Antibody variants against a Fibrobacter nucleotidyltransferase domain protein

A binder at this site had to cover nonpolar side chains interspersed with charged ones, while finding hydrogen-bond partners for exposed backbone. The target was a polymerase beta nucleotidyltransferase domain-containing protein from an unclassified Fibrobacter, and the binder was an antibody Fv.

Target sequence: MINIPEKLQQQIVQFAKKCELSRVVLFGSRARGTNRDRSDVDLAVFGKNVSDFQYMLEDEADSLLSFDVIDMGTVVSQKLKQNIEREGECLYAEV

Starting design: VH: QVQLVQSGAEVKKPGASVKVSCKAFGYTFTKYLMHWVRQAPGQGLEWVGWINPSNGDTNYAQKFQGRVTMTRDTSISTAYMELSRLRSDDTAVYYCARDGLVLGALAIWGQGTMVTVSS VL: DIQMTQSPSSVSASVGDRVTIACRASESIYNFLNWYQQRPGKAPQLLIYAADSLESGVPSRFSGSGSGTDFTLTINSLQPEDFATYYCQQNLNAPLTFGGGTKLEIK

Predicted starting complex, target first:
Amino acid sequence: MINIPEKLQQQIVQFAKKCELSRVVLFGSRARGTNRDRSDVDLAVFGKNVSDFQYMLEDEADSLLSFDVIDMGTVVSQKLKQNIEREGECLYAEV
Amino acid sequence: QVQLVQSGAEVKKPGASVKVSCKAFGYTFTKYLMHWVRQAPGQGLEWVGWINPSNGDTNYAQKFQGRVTMTRDTSISTAYMELSRLRSDDTAVYYCARDGLVLGALAIWGQGTMVTVSS
Amino acid sequence: DIQMTQSPSSVSASVGDRVTIACRASESIYNFLNWYQQRPGKAPQLLIYAADSLESGVPSRFSGSGSGTDFTLTINSLQPEDFATYYCQQNLNAPLTFGGGTKLEIK
């Protein structure tokens, strides 16, 4: 399930392209469909310019929601990786 | 439980086409990219391309552009790779491989389909 | 296209040995480097992704290191099941490219 506003999803994809990311995956409550209205947008990402992507989300996204960005190119616990694989929804893939 | 099961071996003549199938079990088929990788006898691995089963988008290695077509049927969780205008150097085992959701690494592989092109 | 070069092309070793396999990219691929094991007659299996992250279920005797252009797979205390061919692979840019392979043989 992709439980985020459609306009925000489109912005996330635009930012991912600009930052040369290869993958953006929504996970957490908004992927499970158990989120509250104010829940964070949890994103697992992979690619070249993750820091710039996170900055664009915080600075330019047309949303009051907070983003929790996990860079999958760093050390990520096996539990977190398993949760993302189980519940994640792919928003963007260009690899 | 998660597995990819490919169609059986094929023998083809030069100039023909081959279509290899890859049926997914034990996971949501549309959630992951499906890659195709080939291996000529005694040789290394060569990436052919990928398909996104959710929307049908594809990306092919330039070497195969114009000769390969990747499709899928989401109702039966099956990906296909068709290679046309076959020649003897297309003789290889063709693998489908599902990437990991986030990292693009090829985590699950089919058993391979041998395609032999000979006169 | 990004060229991946593996060395050595083959290694002879004994059970219990420590083996190191090198992989070099023709340009920086940061940490976008994966390692696969292929046993004779079988499909490849993912060992390591993102240069140094161990795939679930892979024994801890396998480890990866490196970034940029130079990468290493290390196998500590070889077991009989480790005699196989190993491939590195970059996934920074399409086309995805593999190294030529390193065949690990029993001495």

Nothing was measured in a laboratory: all structures were predicted, and each effect was judged from a computed interface score. Antibody residues are marked heavy or light, and all others belong to the target. Numbering is sequential along each chain.

In the starting model, heavy Asp99 in CDR-H3 formed a salt bridge with Arg23, while heavy Leu101, heavy Val102 and heavy Leu103 covered a patch that included Val25, Phe46, Met72 and Ile84. CDR-L1 lay near Lys48 and Gly73, and heavy Trp50 and light Leu96 met the terminal Val95.

Round 1. Heavy Asp99Glu + heavy Leu101Trp was predicted to be damaging relative to the start. The aspartate had paired with Arg23, and the leucine had rested against Val25, Glu85 and Gly88. The variant could not be placed reliably on the target. Either larger side chain may have fitted poorly.

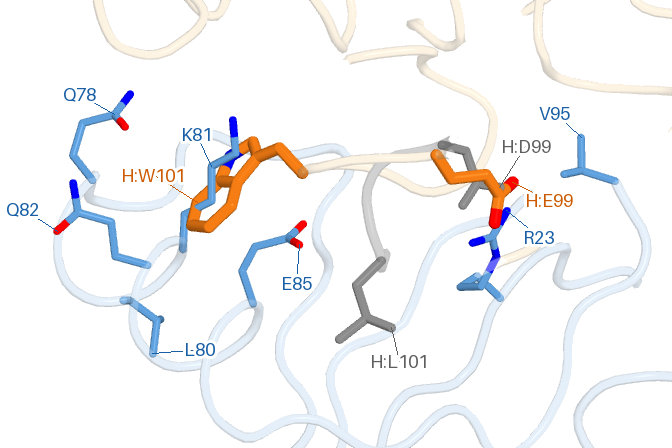
Heavy Asp99Glu + heavy Leu101Trp overlaid on the earlier pose, with old side chains gray, new ones orange and target residues, including Arg23, Lys81 and Glu85, blue. Only one of the repeated predictions is pictured each time, with dashes for its possible hydrogen bonds; only those that persist from model to model count as bonds in the text.

Round 2. Heavy Lys31Tyr + heavy Gly104Asp was inferior to the start by the score. The CDR-H1 lysine had donated hydrogen bonds to the backbone of Arg86 and Gly88, while the CDR-H3 glycine had only grazed Arg23. No dependable binding geometry emerged, and neither mutation could be singled out.

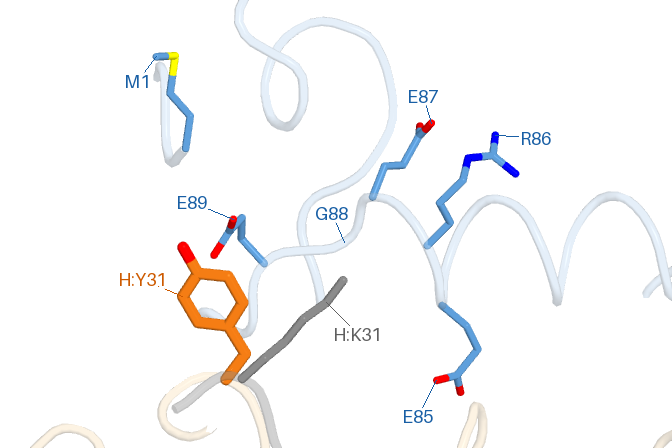
Heavy Lys31Tyr overlaid on the earlier pose near target Arg86, Gly88 and Glu89.

Round 3. Heavy Leu101Phe alone was predicted to bind more weakly than the start. Besides its side-chain contacts, the leucine had made backbone hydrogen bonds to Arg23 and Glu85. The variant's placement was uncertain, but the result suggested that a rigid aromatic ring suited this spot less well than a branched aliphatic chain.

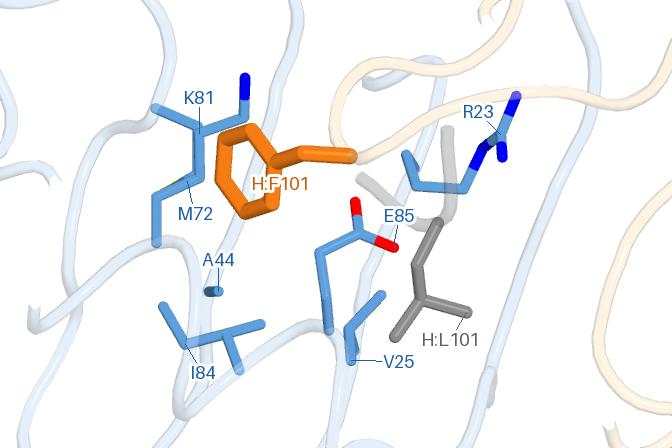
Heavy Leu101Phe superimposed on the earlier pose beside target Arg23, Val25 and Glu85.

Round 4. Light Tyr30Ile gave a large predicted gain and became the best design so far. The CDR-L1 tyrosine had leaned on Lys48, whereas isoleucine reached both Lys48 and Gly73. Light Glu27 gained a salt bridge with Lys48, heavy Val102 exchanged Val25 for Lys81 and Glu85, and heavy Leu101 lost its bond to Arg23. The benefit may have come from this broader resettling more than from the isoleucine's own contacts.

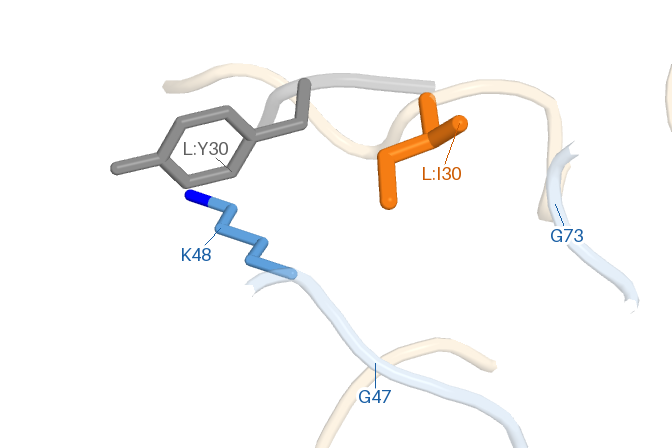
Light Tyr30Ile with target Gly47, Lys48 and Gly73.

Round 5. Light Leu92Thr + light Ala94His, both in CDR-L3, was predicted to destabilize the complex substantially. The leucine had contacted Lys48 and bonded to Ser22 through its backbone, but threonine merely brushed Ser22. Histidine hydrogen-bonded to Glu94 in place of the alanine's contact with Val95. Light Ile30 also lost Lys48 and light Leu96 lost Val95, so reduced packing at both sites plausibly outweighed the new contacts.

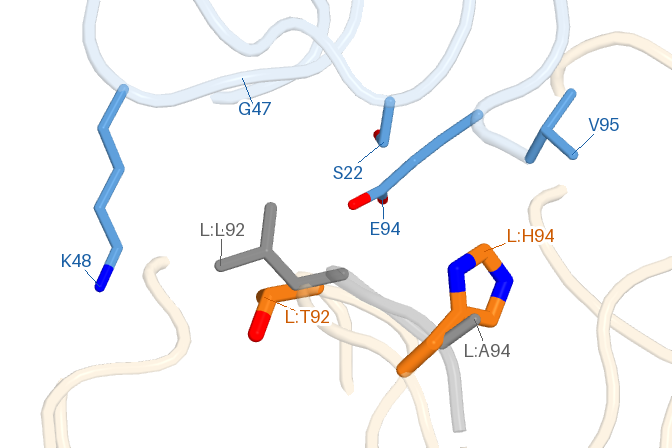
Light Leu92Thr + light Ala94His with target Ser22, Lys48, Glu94 and Val95.

Round 6. Heavy Asp99Glu + light Ala94Val produced a large predicted loss. The original residues had engaged Arg23 and Val95, respectively, and the variant had no trustworthy docking arrangement. Heavy Glu99 had now appeared in two unfavorable pairs, hinting that the salt bridge needed aspartate's shorter reach, although neither pair isolated it.

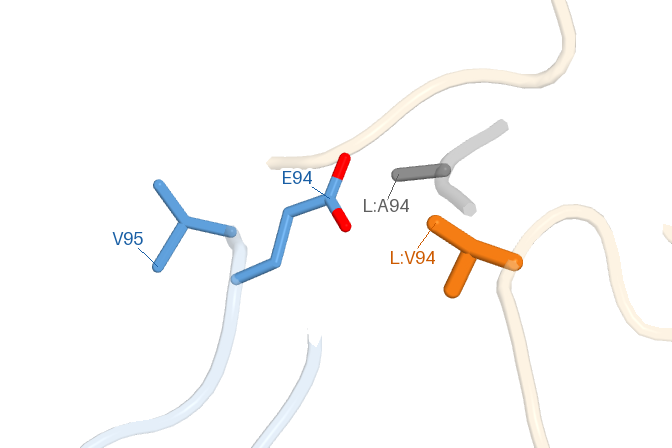
Light Ala94Val beside target Glu94 and Val95.

Round 7. Heavy Ser54Lys + heavy Leu103Ser was predicted to be advantageous, and both mutations were carried forward. Neither position had a persistent target contact in the round 4 design. The new CDR-H2 lysine formed a salt bridge with Glu89, while heavy Ser103 stayed unengaged. Heavy Tyr32 gained a hydrogen bond to Glu85, and heavy Leu33 and heavy Trp50 met Ala93, although heavy Gly100 lost its bond to Arg23. Either the charge pairing or the removal of an idle hydrophobic side chain could have helped.

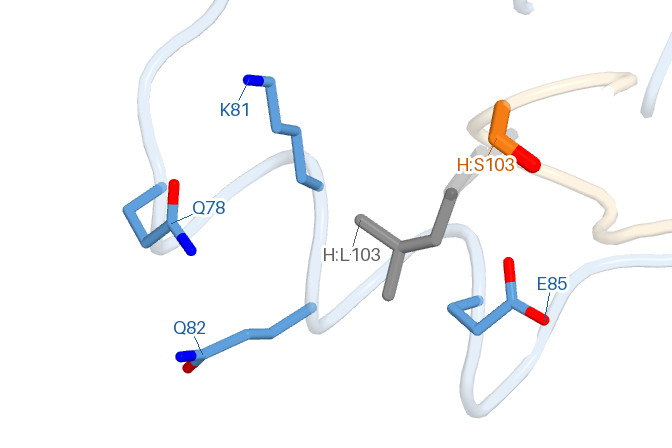
Heavy Leu103Ser with target Gln78, Lys81, Gln82 and Glu85.

Round 8. Heavy Tyr32Lys was predicted to be tolerated, with no clear change, and was not retained. A salt bridge to Glu85 replaced the tyrosine's hydrogen bond. Next door in CDR-H1, heavy Lys31 left the backbone of Glu85 and Arg86 to pair with Glu89. These polar exchanges apparently balanced out.

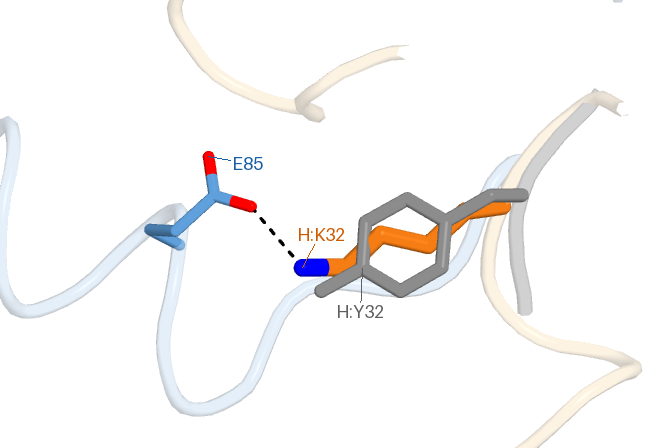
Heavy Tyr32Lys beside target Glu85.

Round 9. Heavy Leu33Gly + heavy Gly100Arg was predicted to bind more weakly than the best design so far. Removing the CDR-H1 leucine's side chain eliminated its contact with Ala93. The arginine lay against Glu85, which glycine had scarcely reached, but formed no salt bridge. Lost packing or altered loop flexibility could have accounted for the result.

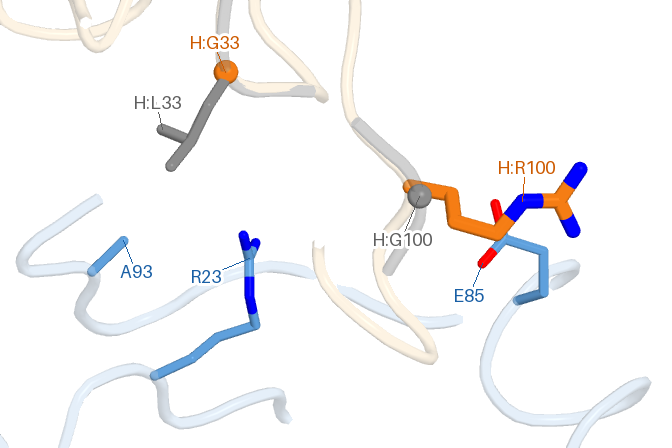
Heavy Leu33Gly + heavy Gly100Arg with target Arg23, Glu85 and Ala93.

Round 10. Light Ile30Tyr + light Ala94Thr was about equivalent by the score and was not adopted. Tyrosine kept the contact with Lys48. Threonine hydrogen-bonded to Glu94 through both backbone and side chain, whereas alanine had engaged Val95. Given round 4, either the threonine offset a cost of restoring tyrosine, or isoleucine mattered less in this background.

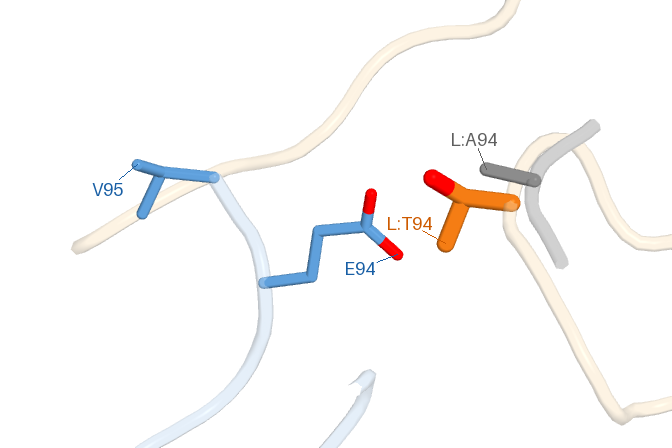
Light Ala94Thr beside target Glu94 and Val95.

Round 11. Heavy Asn59Tyr + heavy Gly104Asp led to a predicted loss. In CDR-H2, the asparagine's hydrogen bond to the Val95 backbone gave way to tyrosine packing against Glu94 and Val95. The aspartate contacted Phe46 and paired with Arg23, but heavy Lys54 lost its salt bridge to Glu89. The forfeited bonds, or the cost of placing a carboxylate against a nonpolar ring, may have exceeded the benefit.

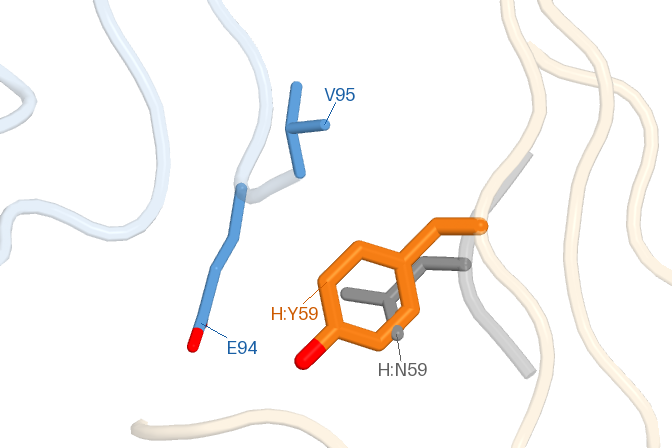
Heavy Asn59Tyr with target Glu94 and Val95.

Round 12. Heavy Lys31Arg + light Asn93Ile was predicted to be neutral, leaving the round 7 design in place. Arginine preserved the lysine's hydrogen bonds to the backbone of Glu85 and Arg86 and added one to Gly88, consistent with either cation serving as a donor. Light position 93 stayed at the fringe of the interface.

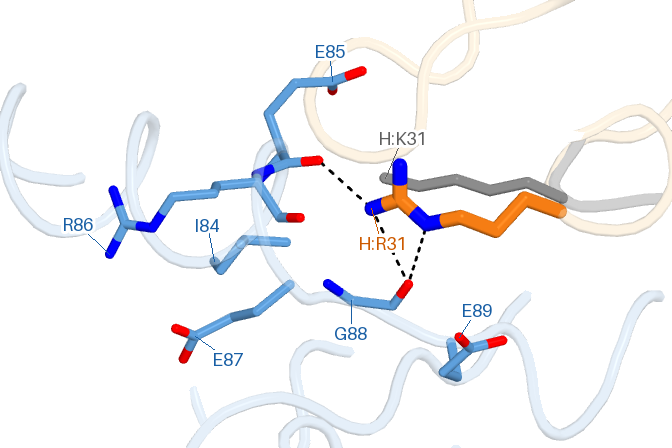
Heavy Lys31Arg near target Glu85, Arg86 and Gly88.

Round 13. Heavy Tyr32Arg + heavy Leu101Asp was predicted to destabilize the complex. Arginine did not keep the tyrosine's hydrogen bond to Glu85. Aspartate retained the leucine's backbone bond to Glu85, but lost Gly88 and brought its own negative charge close to that glutamate. Repulsion was a likely contributor, though heavy Lys31 also lost its bonds to the target backbone.

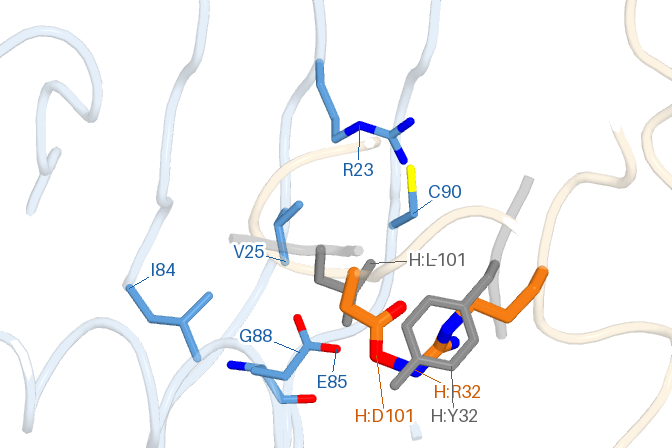
Heavy Tyr32Arg + heavy Leu101Asp with target Val25, Glu85 and Gly88.

Round 14. Heavy Lys54Ser + heavy Val102Lys was far inferior by the score. The mutations removed the partner of Glu89 and placed a long, charged side chain where valine had nestled among Lys81, Ile84 and Glu85. The complex could not be modelled with confidence, so a poor fit against this helix remained only a possible cause.

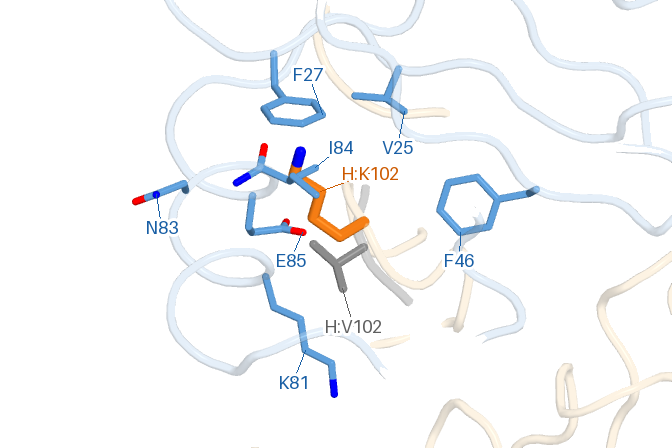
Heavy Val102Lys overlaid on the earlier pose near target Lys81, Ile84 and Glu85.

Round 15. Heavy Tyr32Ile + light Leu96Gly was predicted to be damaging. Isoleucine could not replace the tyrosine's hydrogen bond to Glu85, and glycine gave up a marginal CDR-L3 contact with Val95. Heavy Lys31 shifted from Glu85 and Arg86 toward Glu89 and Cys90, and light Ser53 lost its bond to Lys81. Reduced polar anchoring along the helix may have been responsible.

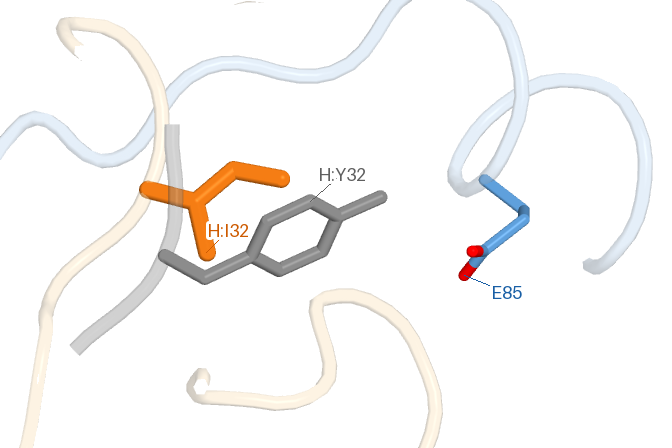
Heavy Tyr32Ile beside target Glu85.

Round 16. Heavy Gly100Ser + light Asn93Arg was predicted to bind more tightly than the round 7 design, and both mutations were kept. The serine's backbone hydrogen-bonded to Arg23, which glycine had only skimmed, while light position 93 remained peripheral. Heavy Trp50 and light Asn31 gained bonds to the backbone of Glu94 and Met72, respectively, although heavy Lys31 lost Glu85 and heavy Leu33 lost Ala93. Serine may have steadied CDR-H3, but its contribution was not isolated.

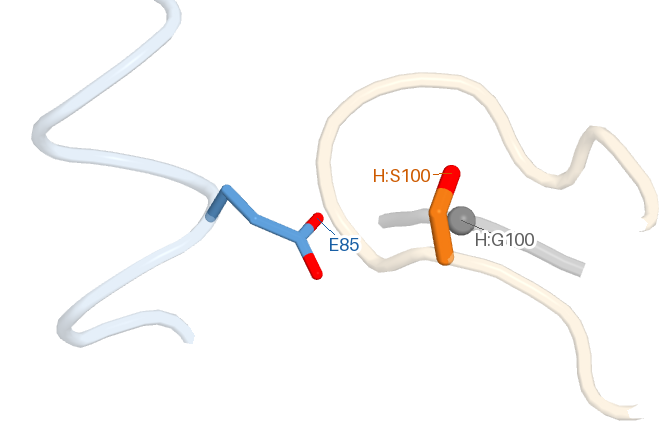
Heavy Gly100Ser with target Glu85.

The round 16 design was the best overall, far superior to the start by the score and with a confidently predicted interface. It carried heavy Ser54Lys + heavy Gly100Ser + heavy Leu103Ser + light Tyr30Ile + light Asn93Arg.

Final design: VH: QVQLVQSGAEVKKPGASVKVSCKAFGYTFTKYLMHWVRQAPGQGLEWVGWINPKNGDTNYAQKFQGRVTMTRDTSISTAYMELSRLRSDDTAVYYCARDSLVSGALAIWGQGTMVTVSS VL: DIQMTQSPSSVSASVGDRVTIACRASESIINFLNWYQQRPGKAPQLLIYAADSLESGVPSRFSGSGSGTDFTLTINSLQPEDFATYYCQQNLRAPLTFGGGTKLEIK

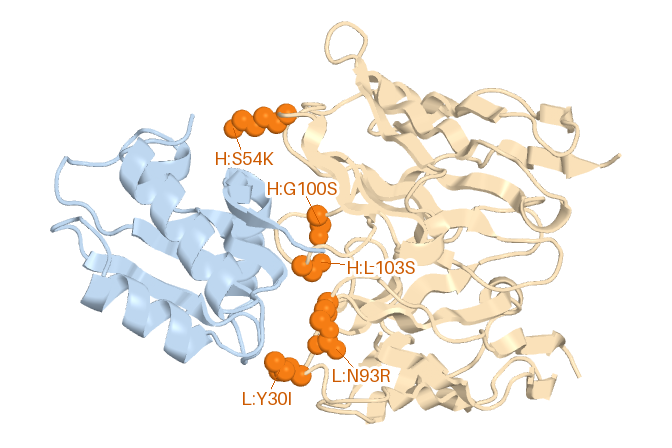
The whole final complex, with the target pale blue, the binder pale orange and side chains that differ from the start as orange spheres.

Overall, the predictions favored a CDR-H3 with aspartate at heavy 99 for Arg23 and branched aliphatic residues at heavy 101 and 102 against the helix bearing Glu85. Around this core, they favored hydrogen-bond donors: lysine or arginine at heavy 31, and tyrosine or lysine at heavy 32. Light Ile30, light Phe32 and light Leu92 covered the surface around Phe46, Lys48 and Gly73, although light Tyr30 was tolerated alongside light Thr94. Heavy Trp50, heavy Asn59, light Ala94 and light Leu96 held the target's C-terminal end. Heavy Lys54 with heavy Ser103, and heavy Ser100 with light Arg93, were supported only as pairs, and the Glu89 salt bridge was not among the final contacts.

The clearest thing to avoid was an aromatic ring at heavy 101. Paired mutations also argued against aspartate at heavy 101 or 104, lysine at heavy 102, glutamate at heavy 99, and shortening the leucines at heavy 33, light 92 or light 96. The predictions generally favored preserving existing packing and backbone hydrogen bonds over trading them for a new polar contact.